Biochemist: The target is a signal transduction histidine kinase dimerisation/phosphoacceptor domain-containing protein from the Terrabacteria group, possibly a single domain of it: MGVSRSTLVHDIRNQLSAMSMLVTLLERTELPDDVSEHLSLAGTGFRSVLDEPDLATTSHHDLNSALSAFLQGLEALETEQISDELGQLCQEAVSRVPSARETWAELAH

The starting design is an 89-residue minibinder: NRREAAVAVMEKALRVYFKKMREYEQKEEAAAEESEELFEKYMEEKQRDDKGLEELFQLALELFDAEGDSEEDFEKLASINAEVDALAQ

Predicted complex (target, then binder):
């Protein structure tokens, strides 16, 4: 089944918006400096990609770098530092990073 | 205040988003083996929900980043919250 570019753009924008929102929520928590630095890089990268409505000018490297920083921040994060609700949201977000990479790869080539 | 209200809406929106994505993945996986017509139906429903959620996410982030507490901003947050509840159905 074919999926339109418009559908892929909406899908990736939703995923990035959700991840960006989660970063914003996590940044309200007192976190170790290394975790905070990774999440800040991720959030900046997500917002940079989202500033382009069509995603046509965003480099493939920029989004993948943001996703890598996101994973690095969440991997360093310990569950004792956040609420159970935020922890479940983090697990959901991490599980979706491979899908975001696949959607982005399809859009970027 | 507005930032706290925006945080509550953002947490709810994330919870609803992930729940909807899990539900559509299950429906699409099951439909893919049973009925092409049903699979296409679920894909169309997912596309509508994705578009609606994208708009709500962007509005919530804008209201979180805004300065000042205006009655208009609280009304916008209540409207976003209602739309998130509608999508949760």

What does the site look like?

Structural biologist: It is mostly helical. The target's Ala18, Met21, Leu22, Leu25 and Leu89 form a hydrophobic patch, bordered by charged residues including Asp11, Arg28, Glu85, Glu92 and Arg96. The binder's first two helices lie against it. All structures and binding changes here are computed, with no measurement to confirm them.

Biochemist: The first trial is L14K, in the binder's first helix. What happens?

Structural biologist: A large predicted loss, so the start remains the incumbent. Binder Leu14 nestles among target Ala18, Met21, Leu22 and Leu89. With lysine, the binder cannot be placed reliably, probably because burying a charge there is costly.

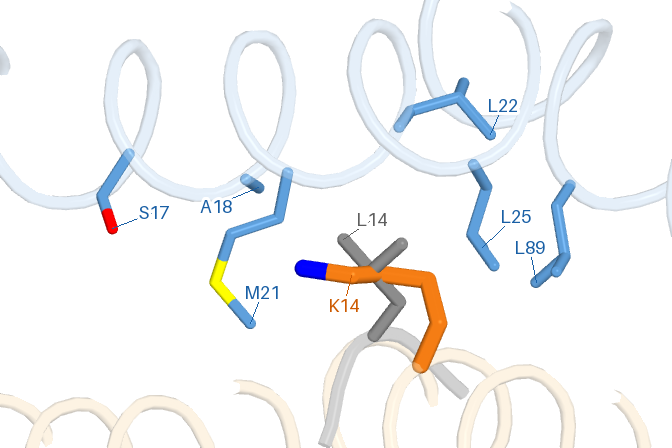
L14K, with the old side chain gray, the new one orange, and target residues including Ala18, Met21, Leu22 and Leu89 blue. These views use one predicted model apiece and draw its polar contacts as dashes; the text follows the consensus of the predictions, so the two can differ.

Biochemist: What about V7L, earlier in that helix?

Structural biologist: It is predicted to bind far better and becomes the incumbent. Both side chains touch target Leu25 and Arg28. Leucine's longer reach may improve the fit, though the unchanged partners hardly explain so large an effect.

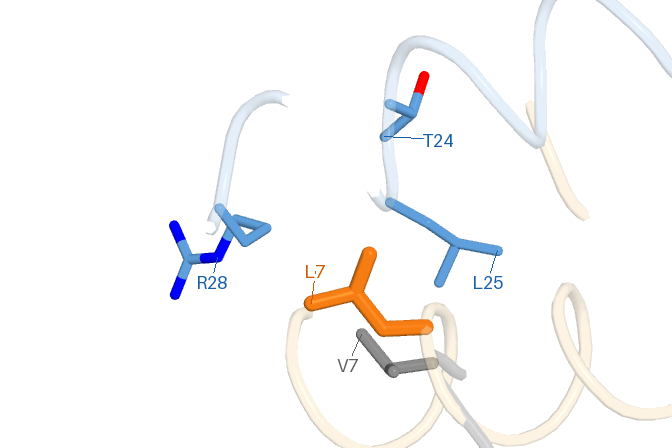
V7L beside target Thr24, Leu25 and Arg28.

Biochemist: And L61W, in the second helix?

Structural biologist: Predicted affinity is lower, so leucine stays. Binder Leu61 rests on target Ser17 and Met21, while tryptophan spreads over Ser20, Met21, Thr24 and Arg47. Despite that wider footprint, the bulky ring may fit awkwardly.

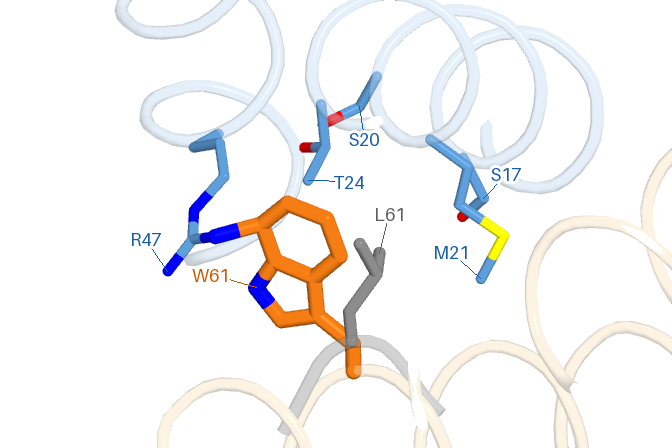
L61W with target Ser17, Ser20, Met21, Thr24 and Arg47.

Biochemist: How does L7G fare?

Structural biologist: The predicted effect is negative, and the incumbent stands. Glycine only grazes target Leu25 and Arg28, where leucine made solid contact. It may also loosen the binder's helix.

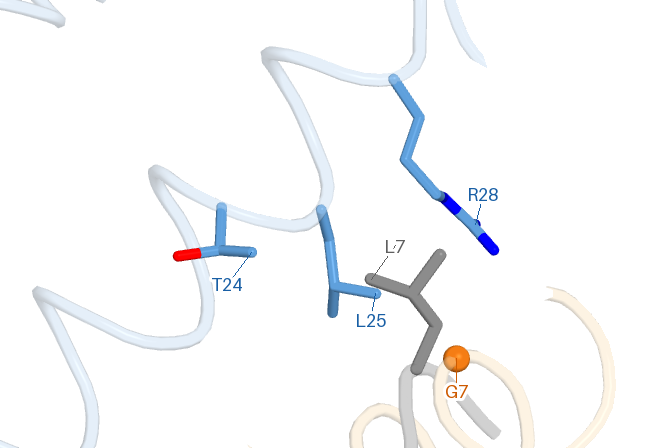
L7G near target Thr24, Leu25 and Arg28.

Biochemist: And L7A together with K51T, in the second helix?

Structural biologist: The pair is predicted to be tolerated, with no real change, and is not kept. Binder Ala7 retains target Arg28 but loses Leu25. Binder Thr51 hydrogen-bonds to target His10, which lysine scarcely reached. One swap may offset the other, but this trial cannot separate them.

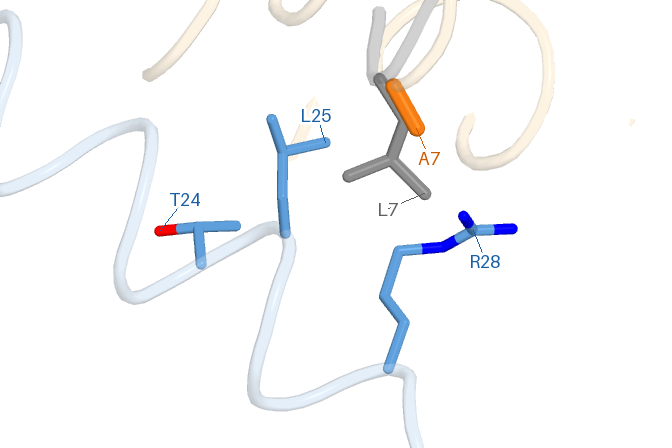
L7A with target Thr24, Leu25 and Arg28.

Biochemist: What does E25K do, farther along the first helix?

Structural biologist: It is predicted to bind worse, so glutamate stays. Binder Glu25 forms a salt bridge with target Arg96. Lysine finds no lasting partner, and the arginine may repel it.

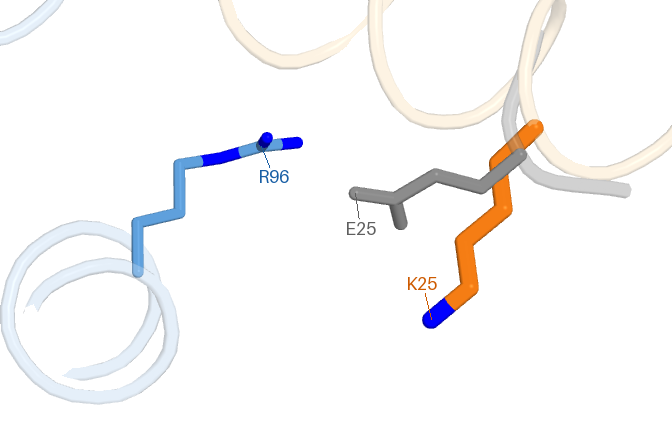
E25K and target Arg96.

Biochemist: And M10R, in the same helix?

Structural biologist: A predicted loss, leaving the incumbent in place. Binder Met10 lies against target Met21 and Thr24. Arginine keeps the former contact and hydrogen-bonds to the latter, which perhaps fails to repay bringing a charge beside the hydrophobic patch.

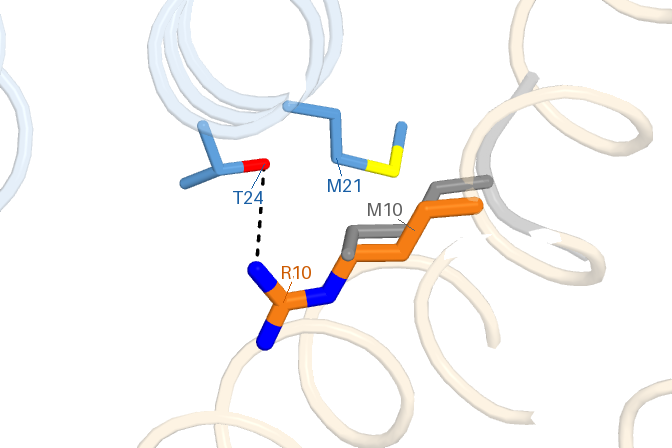
M10R beside target Met21 and Thr24.

Biochemist: What comes of L14W?

Structural biologist: It is predicted to be severely damaging and is dropped. Tryptophan keeps leucine's contacts with target Leu22 and Leu89, touches Met21 and Leu25, and hydrogen-bonds to the Ala18 backbone. But the binder shifts, and its Leu7, Met10 and Tyr17 each lose a partner while other contacts form. The ring seems too large for this spot.

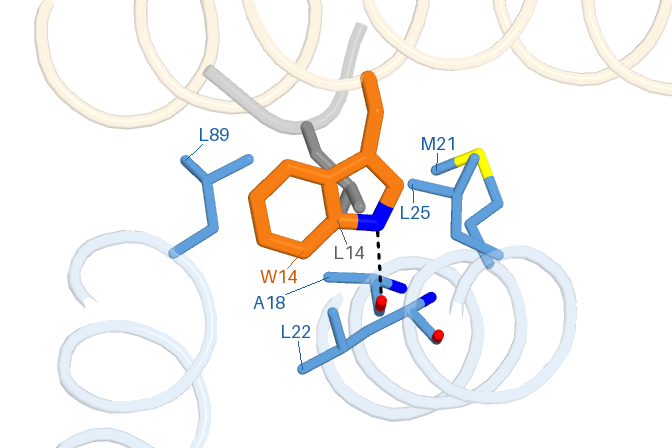
L14W among target Ala18, Met21, Leu22, Leu25 and Leu89.

Biochemist: And the neighbouring swap, R15A?

Structural biologist: A predicted gain, so it joins V7L in the incumbent. Arginine and alanine both merely brush target Leu89, suggesting an indirect effect. The binder repositions: its Met10 trades target Met21 for Leu25, its Leu7 leaves Leu25, and its Glu11 hydrogen-bonds to the target's Leu86 backbone. Binder Asp50 also moves away from target Asp11, possibly easing repulsion.

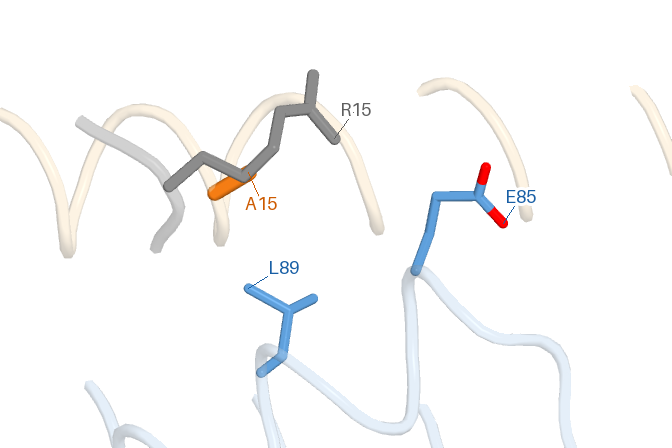
R15A near target Glu85 and Leu89.

Biochemist: What about Y17I and F64K, one in each interface helix?

Structural biologist: Predicted affinity is far lower, and neither is kept. Binder Tyr17 hydrogen-bonds to target Asn14 and touches Ala18 and Met21, whereas isoleucine retains only Met21. Binder Phe64 leans on target Arg28; lysine instead touches Thr24 and makes a backbone hydrogen bond with Arg28. A positive charge near that arginine may hurt, but neither swap is isolated.

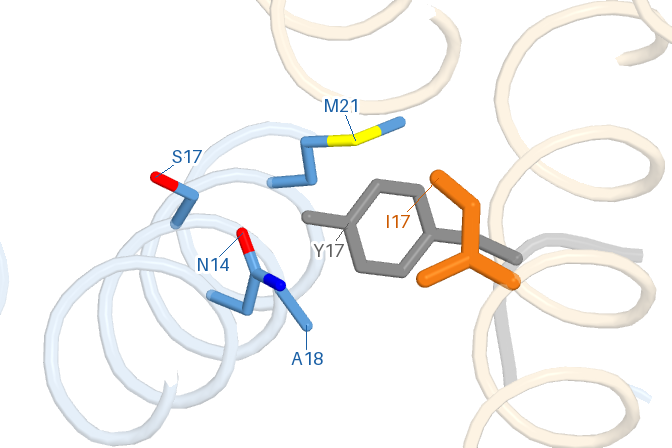
Y17I with target Asn14, Ser17, Ala18 and Met21.

Biochemist: And Y17Q alone?

Structural biologist: Predicted binding is about the same, so tyrosine stays. Glutamine also retains only target Met21, suggesting that tyrosine's other contacts are dispensable. The previous loss might therefore stem from F64K, from isoleucine's branched shape, or from both.

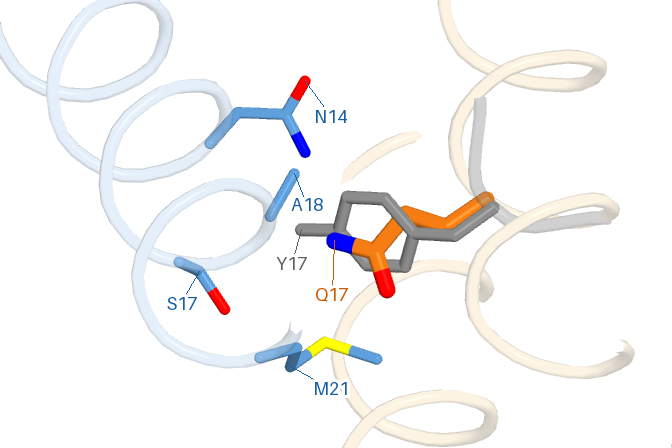
Y17Q beside target Asn14, Ser17, Ala18 and Met21.

Biochemist: How about F18D, one residue along?

Structural biologist: It is predicted to be tolerated, with no gain to displace the incumbent. Binder Phe18 covers target Ala18, Leu89, Glu92, Ala93 and Arg96, while aspartate touches only Glu92, a like charge. The contacts do not explain why this costs so little.

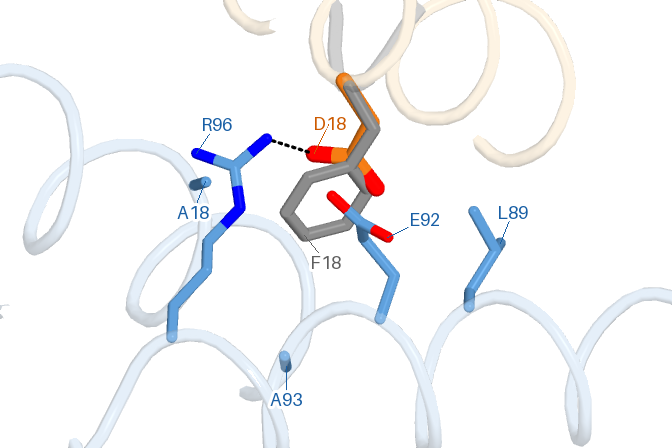
F18D among target Ala18, Leu89, Glu92, Ala93 and Arg96.

Biochemist: And R22K, a helical turn farther on?

Structural biologist: The predicted effect is neutral, and arginine remains. Either side chain forms a salt bridge with target Glu92, so lysine plausibly does the same job.

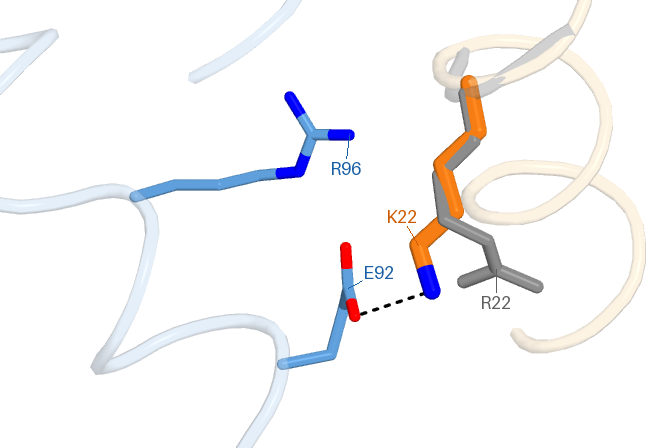
R22K near target Glu92 and Arg96.

Biochemist: What happens with E11L in the first helix and D50L in the second?

Structural biologist: The pair is predicted to be advantageous, and both enter the incumbent. Binder Glu11 touched target Leu25 and bonded to the Leu86 backbone, but sat near the negative Glu85. Leucine gives up the bond and the charge, fitting against Leu25, Glu85, Leu86 and Leu89. Binder Leu50 rests on target Asn14, replacing aspartate's hydrogen bond, while binder Gln47 gains a bond to that asparagine. Less repulsion and more nonpolar contact may explain the result, though the credit cannot be divided.

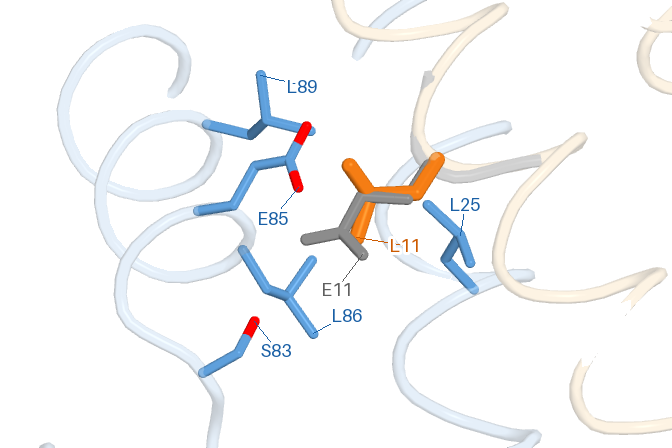
E11L with target Leu25, Ser83, Glu85, Leu86 and Leu89.

Biochemist: And E25Q with A32G, both in the first helix?

Structural biologist: Predicted affinity is essentially unchanged, so the incumbent holds. Binder Gln25 loses the salt bridge to target Arg96, and binder Gly32 loses alanine's faint contact with target Met1. This suggests that E25K suffered more from its positive charge than from the missing bridge.

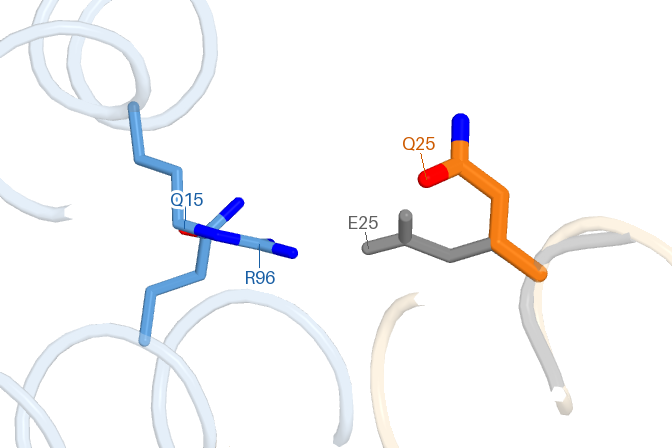
E25Q near target Gln15 and Arg96.

Biochemist: What about N1S with M43D?

Structural biologist: There is neither a predicted gain nor a loss, and the pair is set aside. Binder position 1, in a loop, has no stable partner either way. In the second helix, binder Met43 touches target Thr7 and His10, while aspartate hydrogen-bonds to His10, perhaps an even trade.

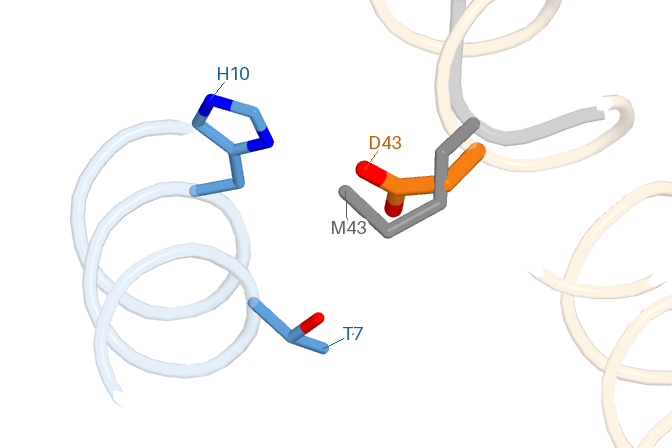
M43D beside target Thr7 and His10.

Biochemist: Which design ranks highest overall?

Structural biologist: The one carrying V7L, E11L, R15A and D50L, which is predicted to bind far better than the start: NRREAALAVMLKALAVYFKKMREYEQKEEAAAEESEELFEKYMEEKQRDLKGLEELFQLALELFDAEGDSEEDFEKLASINAEVDALAQ

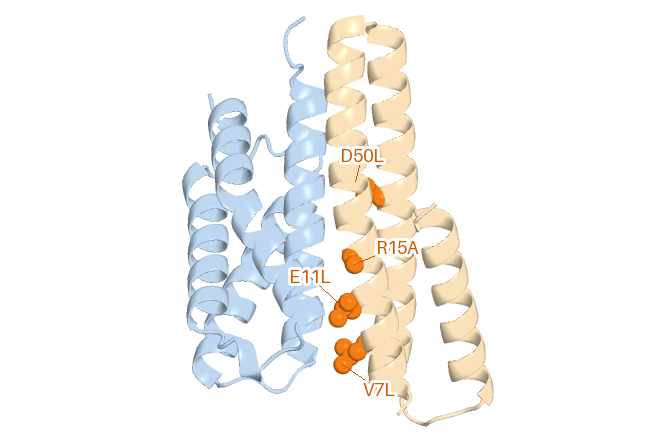
The whole final complex, with the target pale blue, the binder pale orange, and side chains that differ from the start as orange spheres.

Biochemist: So what does this target want from a binder?

Structural biologist: The predictions favor medium-sized nonpolar side chains on the hydrophobic patch. Binder Leu14 sits at the centre, supported by Met10, Leu11 and Phe57, while binder Leu61 and Phe64 lie against target Arg28. They also favor alanine at binder position 15, and leucines replacing the acids at 11 and 50 together. Leucine at 7 outranks valine and glycine, although it is not among the final design's main contacts.

Other binder positions look more forgiving. Tyr17 can become glutamine and Phe18 aspartate, arginine or lysine at 22 pairs with target Glu92, and glutamate or glutamine serves at 25. The predictions disfavor lysine or tryptophan at binder position 14, arginine at 10, tryptophan at 61, lysine at 25, and Y17I combined with F64K. Both tryptophans reach more of the target yet lower predicted affinity, so fit appears to matter more than footprint.